# Side-chain replacements in a nanobody against a DUF3168 protein

The starting design was a 120-residue nanobody modelled against a DUF3168 domain-containing protein from Roseobacteraceae, with its CDRs and part of its framework lying across a helical face and neighbouring strands. Nothing here was synthesized or tested, and all structures and binding effects are predictions.

Target: MEEALTTLVLGHAPLRDLVGGRVHWLRQPRDAEGFPYVNLTLVSDLHAYHMEGPSGLHRTRVQTDTWAETYGTATSVRRALTDHLSGFRGREGAIRFQGIFVGEARDFNDETTGGERQLFRASVDLDISWNEEV

Starting binder: QVQLQESGGGLVQAGGSLRLSCAASGSISSINIRGWYRQAPGKQRELLASIGSGGLEFYADSVKDRFTISRDNAKNTVYLQINSLKPEDTAVYYCNSLVIRGGSLDGDYWGQGTQVTVSS

Here is the predicted structure of the unmutated complex.
């Protein structure tokens, strides 16, 4: 599922233009450079059961965090994420997205006082219903 | 790793059509996204269309009614059909391939580009 979600993000022109290839699961690598970037974090992964066993349906919550040098850039990337992903349904290979629901947006300021660089973080969670198709 | 070769560019009159081709070689089974960009003189490179290895297609709003991405897996080639060409479509067109591992970008490969020139 992770690769399919990254494909959705990097395939979308407004997102690709803003973040380049700077989409990371968990955290930005130590040797990675540049802003803005997006971190994707698995918060939970639940799969539903039928009375006869697992249904193959997953409900996954992914936290998205955009890190940027300006507030405007951070919120622009988050807006591009929400505009593209809200209500998304589609298939990428074996992964069928039954629906992506976007939670409320959250803004965080860098509280480093007197620092030479301020970073802004714009967060939004995704609630993803998906299954694997043969 | 991955080598990309564009072809199909050239001079065309306004209102015409071209089909650009991008052949891939090397570690092609690892490619997750293939795409087409263009860059006009003095402008930034812009993504026009992309296709996931699972077949999902993406288009920039500026071109979605005129451009079509497609692929031929037997030839390891992606195409960009560009119709109703305008002088403002004059640019170098690049193909791109992305490798994704563990959900993150692991490779970002570019061709050398092919010139498209649209005359009035």
């Amino acid at each position: 599922m992770e690769e399919a979600l990254t494909t959705l993000v990097l395939g979308h022109a407004p997102l690709r233009d803003l973040v380049g290839g700077r989409v990371h699961w968990l955290r930005q690598p130590r040797d990675a450079e540049g802003f803005p970037y997006v971190n994707l974090t698995l918060v939970s992964d639940l799969h539903a059961y039928h009375m006869e066993g697992p249904s193959g349906l997953h409900r996954t919550r992914v936290q998205t965090d955009t890190w940027a040098e300006t507030y405007g850039t951070a919120t622009s990337v988050r807006r591009a994420l929400t505009d593209h992903l809200s209500g998304f349904r589609g298939r990428e290979g074996a992964i069928r997205f039954q629906g992506i629901f976007v939670g409320e947006a959250r803004d965080f300021n860098d509280e480093t006082t007197g620092g030479e660089r301020q970073l802004f973080r714009a967060s939004v969670d995704l609630d993803i219903s998906w299954n694997e198709e043969v | 790793q991955v080598q990309l070769q564009e072809s199909g560019g050239g001079l065309v009159q306004a209102g015409g059509s071209l089909r650009l081709s991008c052949a891939a070689s090397g570690s092609i089974s690892s490619i997750n996204i293939r795409g087409w960009y263009r860059q006009a003189p003095g402008k930034q490179r812009e993504l026009l269309a992309s296709i996931g290895s699972g077949g999902l297609e993406f288009y920039a709003d500026s071109v979605k009614d005129r451009f079509t991405i497609s692929r031929d897996n037997a030839k390891n080639t992606v195409y960009l059909q560009i119709n109703s060409l305008k002088p403002e479509d004059t640019a170098v067109y690049y193909c791109n391939s992305l490798v994704i591992r563990g959900g993150s970008l692991d490779g970002d490969y570019w061709g050398q580009g092919t010139q498209v020139t649209v005359s009035s």

Numbering runs sequentially along each chain, without an antibody scheme. The binder's CDR2 hydrogen-bonded through its backbone to target E92, while CDR1 rested on target T7 and L10. CDR3 reached target E3, T6 and W25, and binder Y37, L47, L98 and D108 surrounded target R16.

Each mutant was built on the running best, initially this design, and compared with it.

## The CDR2 and CDR3 contacts

The first mutant combined F58E, S104D and L105F. F58 had lain against target T7, L8, G11 and H84, S104 had hydrogen-bonded to the backbone of target W25, and L105 had covered target G21. With these replacements, the target was predicted to find the binder a looser partner. E58 traded the old patch for a hydrogen bond to target H12, D104 kept the W25 bond, and F105 added target L10. Putting a charge beside a leucine was plausibly costly, though no replacement was isolated.

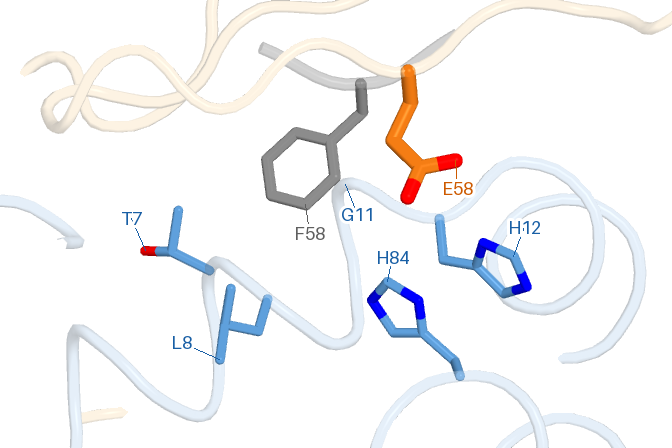
F58E beside target T7, L8, G11, H12 and H84, with the old side chain gray, the new one orange and target residues blue. Each close-up shows one of several predicted models, with close polar atoms joined by dashes; the discussion ignores those that don't recur across predictions.

G103H changed a CDR3 glycine whose backbone had hydrogen-bonded to target T6 and W25. Predicted affinity turned out far lower. No reliable pose emerged, so there were no new contacts to read. The loop may need glycine's small size or backbone freedom to fit here.

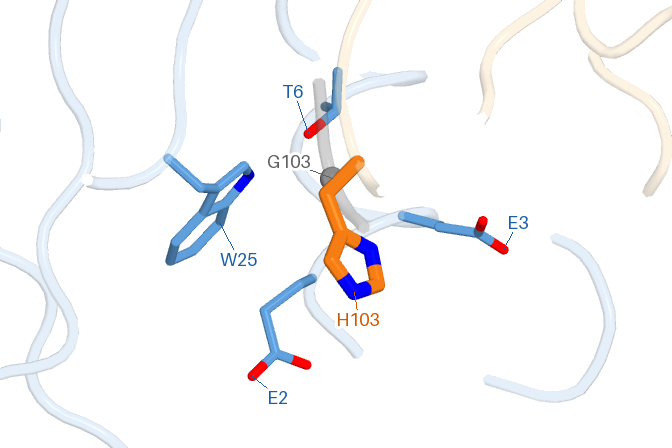
G103H with target E2, E3, T6 and W25.

Next came S53V, G55N and G102H. The S53 backbone had bonded to target E92, G55 had grazed that residue, and G102 had brushed target E3 and W25. Against the running best, this mutant was expected to bind much more weakly. V53 kept its bond and H102 gained a backbone bond to E3, but N55 found no lasting partner and binder L56 lost its E92 bond. A distorted CDR2 turn was one possible cause.

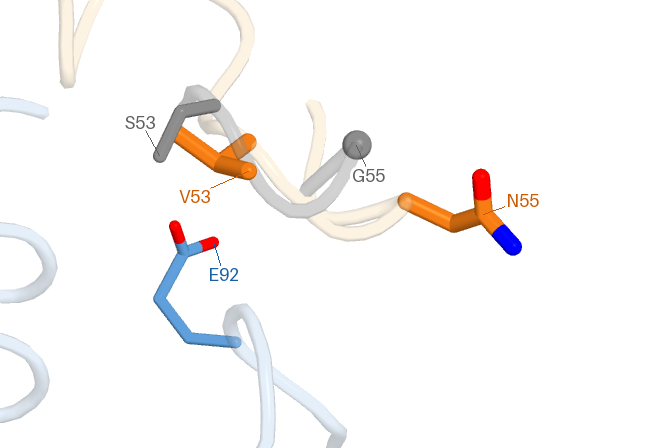
S53V and G55N near target E92.

L56Y replaced a leucine that had leaned on target F88 and E92 and bonded to E92 through its backbone. The target was predicted to hold this mutant more loosely. Y56 touched target H84 and F88, but the backbone bonds from binder positions 54 and 56 to E92 disappeared, and binder F58 left target T7 and L8. The larger ring probably displaced its neighbours.

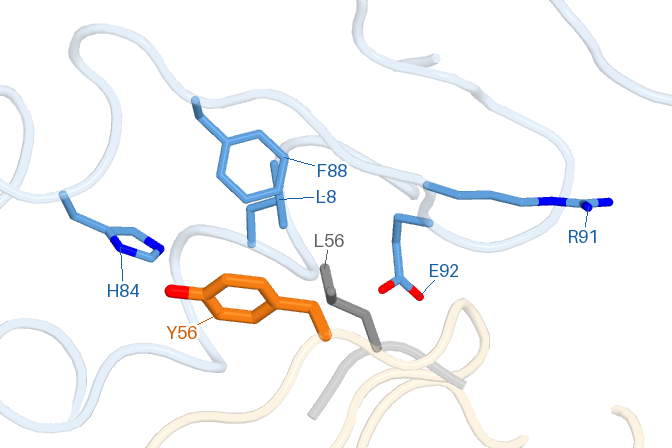
L56Y among target L8, H84, F88, R91 and E92.

G55K, N96Y and G103R went in together. G55 had only skimmed target E92 and N96 target R16, while G103 had made its backbone bonds to target T6 and W25. Computed affinity fell steeply, and the complex could not be placed with confidence. This fitted a need for glycine at 103, although either other replacement could have contributed.

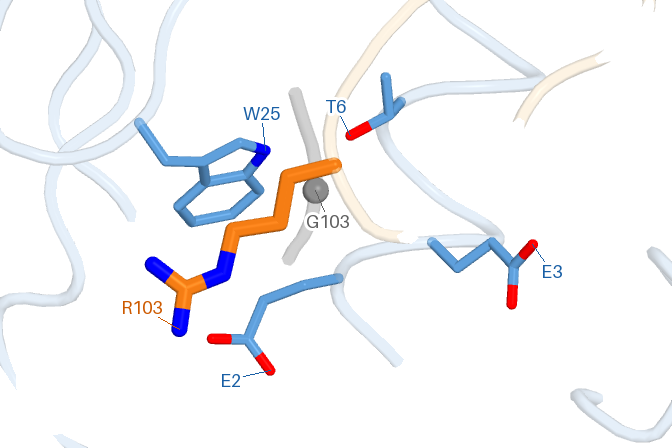
G103R with target E2, E3, T6 and W25.

I100V, G102A and D108E were all in CDR3. I100 had rested on target E3 and T6, G102 had grazed target E3 and W25, and D108 had formed a salt bridge with target R16. This mutant was modelled as binding far more weakly than the running best. V100 and E108 preserved the old contacts and A102 added a backbone bond to E3, yet binder G54 and L56 lost their bonds to target E92. The local contacts did not explain so large a drop.

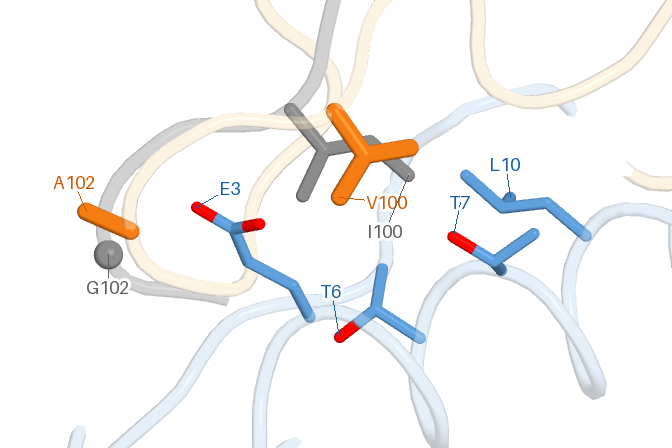
I100V and G102A near target E3, T6, T7 and L10.

G54R put arginine where a glycine backbone had bonded to target E92. The prediction made the binder a much looser partner, with no dependable pose. Arginine beside glutamate can be attractive, but this turn probably needed the space or backbone angles that glycine allows.

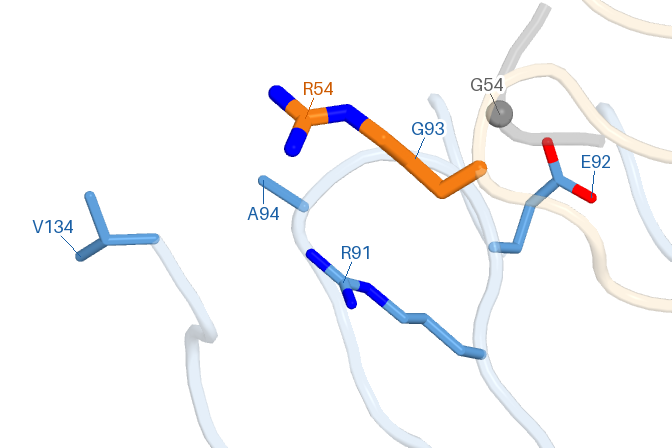
G54R with target R91, E92, G93, A94 and V134.

## CDR2 beside the target's helix and strand

F58I replaced the ring lying against target T7, L8, G11 and H84. Predicted affinity came out higher, and this mutant became the running best. I58 touched just L8 and G11, while the bonds from binder S50 to target G11 and binder G103 to target T6 were lost. Contact gains at 58 thus could not explain it. The smaller hydrophobic side chain may have let CDR2 settle, since binder G54 and G55 now had backbone bonds to target G93 and E92, respectively.

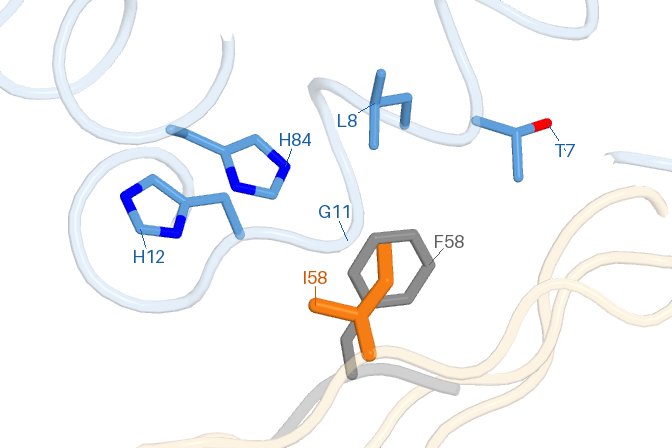
F58I beside target T7, L8, G11, H12 and H84.

S50N, I58M and G102R followed. S50 had been in slight contact with target G11, I58 had sat on target L8 and G11, and G102 had lacked a consistent partner. Next to the running best, the mutant was expected to bind more weakly. N50 bonded to the G11 backbone, M58 kept isoleucine's contacts and R102 only brushed the target, while binder L56 lost L8. Flexible methionine might have supported this patch less well, but its effect was not separable.

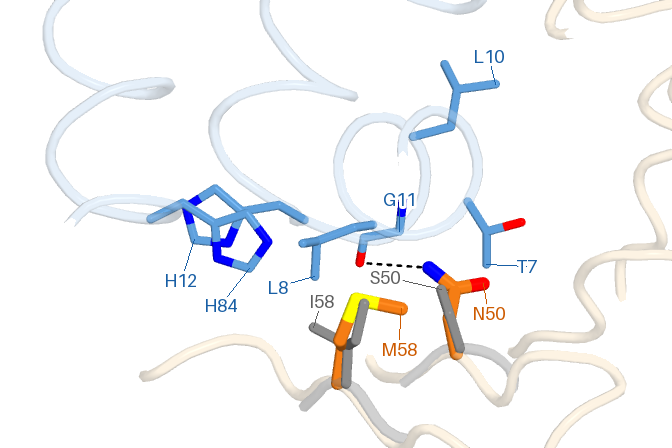
I58M and S50N near target T7, L8, L10, G11, H12 and H84.

G55T changed a glycine whose backbone now bonded to target E92. The target was predicted to find this mutant a looser partner. T55 touched and hydrogen-bonded to target R91, but binder G54 lost its bonds to target E92 and G93. The branched residue seemed to rearrange the turn, at a cost its new bonds did not repay.

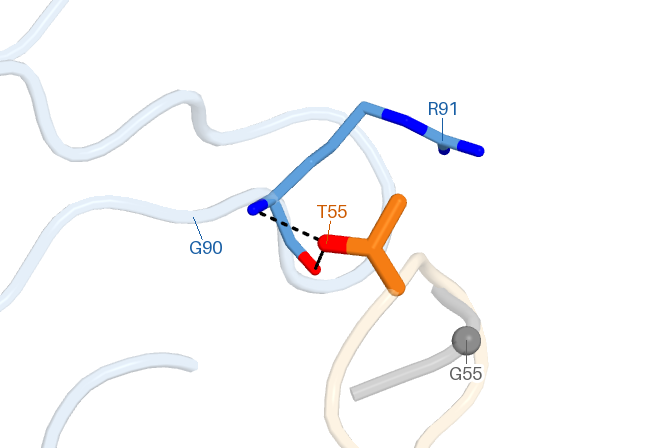
G55T with target G90 and R91, the old binder laid onto the new pose.

## The CDR1 side and the neighbouring loops

L105V shortened the CDR3 side chain covering target G21. Modelled affinity rose, so the running best now carried F58I and L105V. V105 still covered G21 and nothing changed elsewhere, leaving the gain unexplained by contacts. A compact side chain may simply have fitted this spot more comfortably.

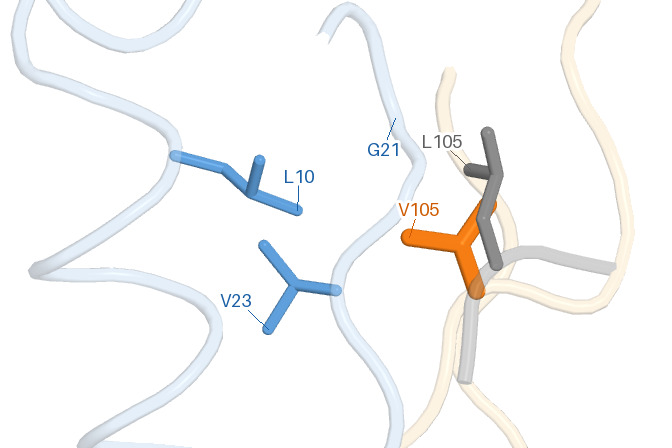
L105V near target L10, G21 and V23.

Another mutant joined I31L, G52A and G102T. I31 had had no regular partner, G52 had skimmed target T7 and E92, and G102 had skimmed target E3 and W25. It was predicted to bind far more weakly than the running best. L31 and A52 added no contacts, T102 made a backbone bond to E3, and binder S53 lost its bond to E92. Either lost glycine could have mattered. Every mutant that replaced G102 fared worse, though always with other changes.

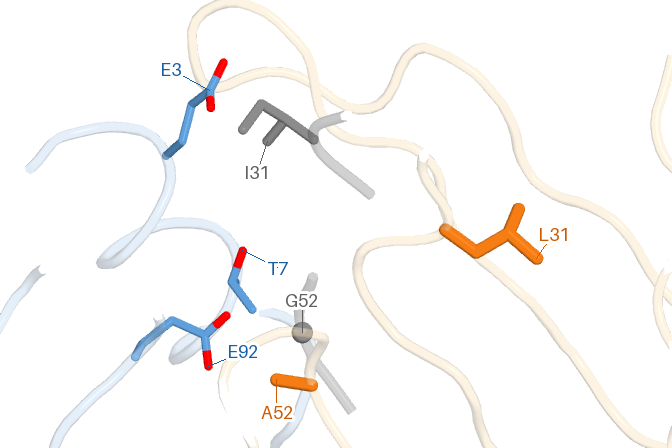
G52A and I31L with target E3, T7 and E92.

I33L swapped isomers at a CDR1 position resting on target T7 and L10. The target was expected to find the binder an essentially unchanged partner, and the replacement was not kept. L33 touched the same residues, suggesting either shape sufficed. Binder S50 and D108 bonded to target G11 and R16, respectively, without evident benefit.

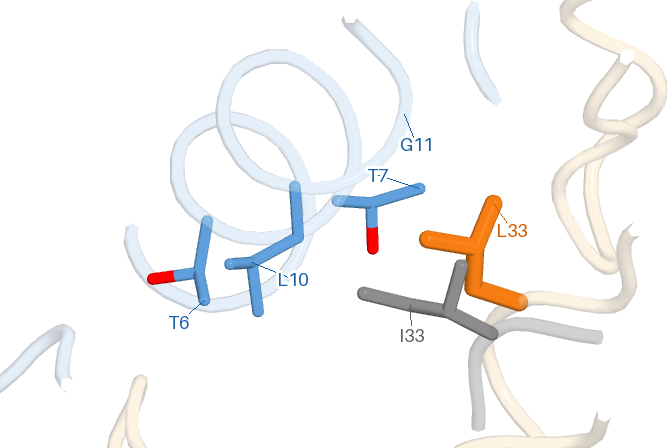
I33L against target T6, T7, L10 and G11.

I31L appeared again with L56Q and S104R. I31 had made no stable contact, L56 had nestled against target L8, F88 and E92, and S104 had bonded to the backbone of target W25. Predicted affinity turned out far lower, and no credible pose was found. Polar glutamine in leucine's hydrophobic niche was a reasonable suspect, but was never tried alone.

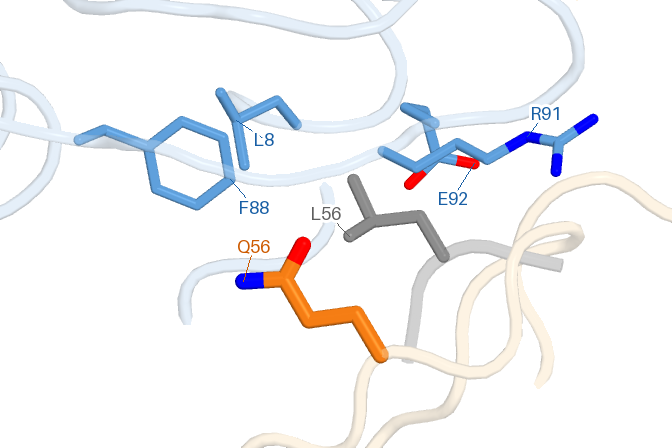
L56Q among target L8, F88, R91 and E92.

I31T gave a hydroxyl to that same unengaged CDR1 position. Mutant and running best were computed to bind about equally, so the running best stayed. T31 touched and hydrogen-bonded to target E3. Such a bond, probably exposed, may gain little over the bonds to water it replaces.

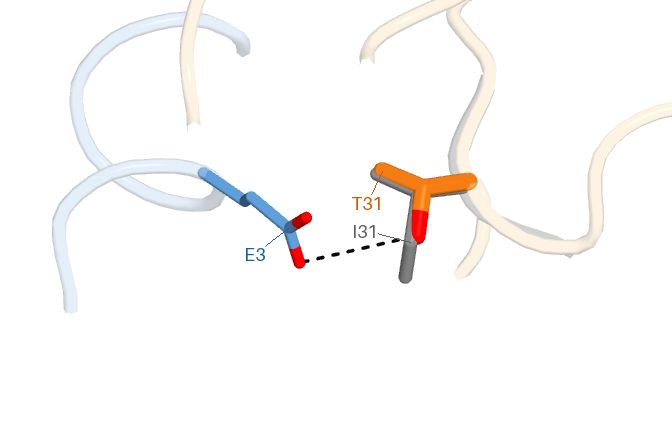
I31T beside target E3.

G52S, S53N and S104W were then combined. G52 had grazed target T7 and E92, the S53 backbone had bonded to E92, and S104 had bonded to target W25. In the prediction, the target found this mutant a looser partner. W104 spread over target H24, W25 and R27, and S52 bonded to E92, but binder positions 53 to 55 lost their backbone bonds to the target. Disturbing CDR2 probably outweighed the added surface.

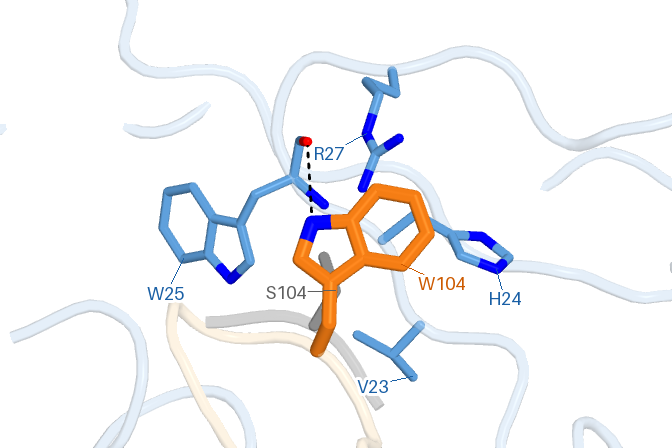
S104W with target V23, H24, W25 and R27.

I31T, N32D and I33L rewrote a stretch of CDR1. Neither I31 nor N32 had held a steady contact, while I33 had rested on target T7 and L10. Predicted affinity turned out higher, making this the running best. T31 touched target E3, L33 extended to target G11, and binder S50 and D108 bonded to target G11 and R16. D32 had no lasting target contact. Because I31T and I33L had each been neutral alone, N32D or the combination may have helped shape the loop.

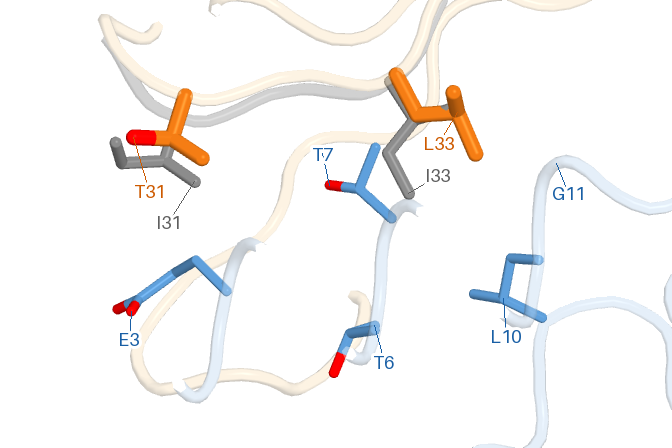
I33L and I31T along target E3, T6, T7, L10 and G11.

## What the predictions favored on this target

The best design overall carried I31T, N32D, I33L, F58I and L105V. It had a confidently modelled interface and was predicted to bind far better than the start.

Final binder: QVQLQESGGGLVQAGGSLRLSCAASGSISSTDLRGWYRQAPGKQRELLASIGSGGLEIYADSVKDRFTISRDNAKNTVYLQINSLKPEDTAVYYCNSLVIRGGSVDGDYWGQGTQVTVSS

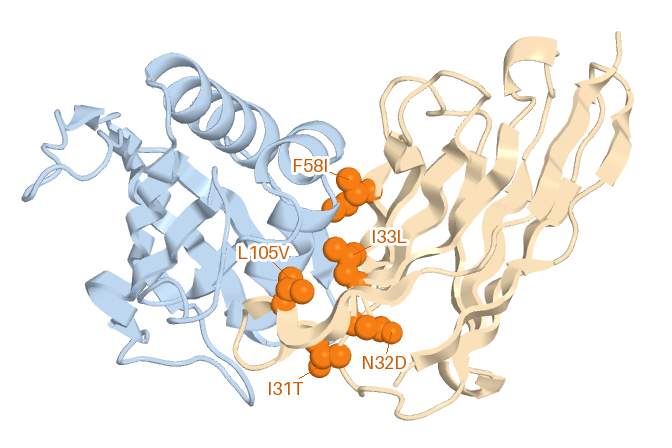
The whole final complex, with the target pale blue, the binder pale orange and side chains that differ from the start as orange spheres.

The predictions favored medium-sized aliphatic side chains along the target's helical face: leucine or isoleucine at binder 33, leucine at 56 and isoleucine at 58, alongside the retained L98 and I100. Valine was preferred to leucine at binder 105, over target G21. Around target R16, the best design kept hydrogen bonds from binder Y37 and N96, a salt bridge from D108 and nonpolar support from L47 and L98, though none was varied alone.

They also favored an undisturbed CDR2 turn, with the backbone of binder 53 to 56 bonding to target E92 and G93. Glycine looked best at binder 54, 55 and 103, and was the cautious choice at 52 and 102. The things to avoid were bulk at those glycines, aromatic rings at 56 or 58, and new contacts gained at the expense of that turn.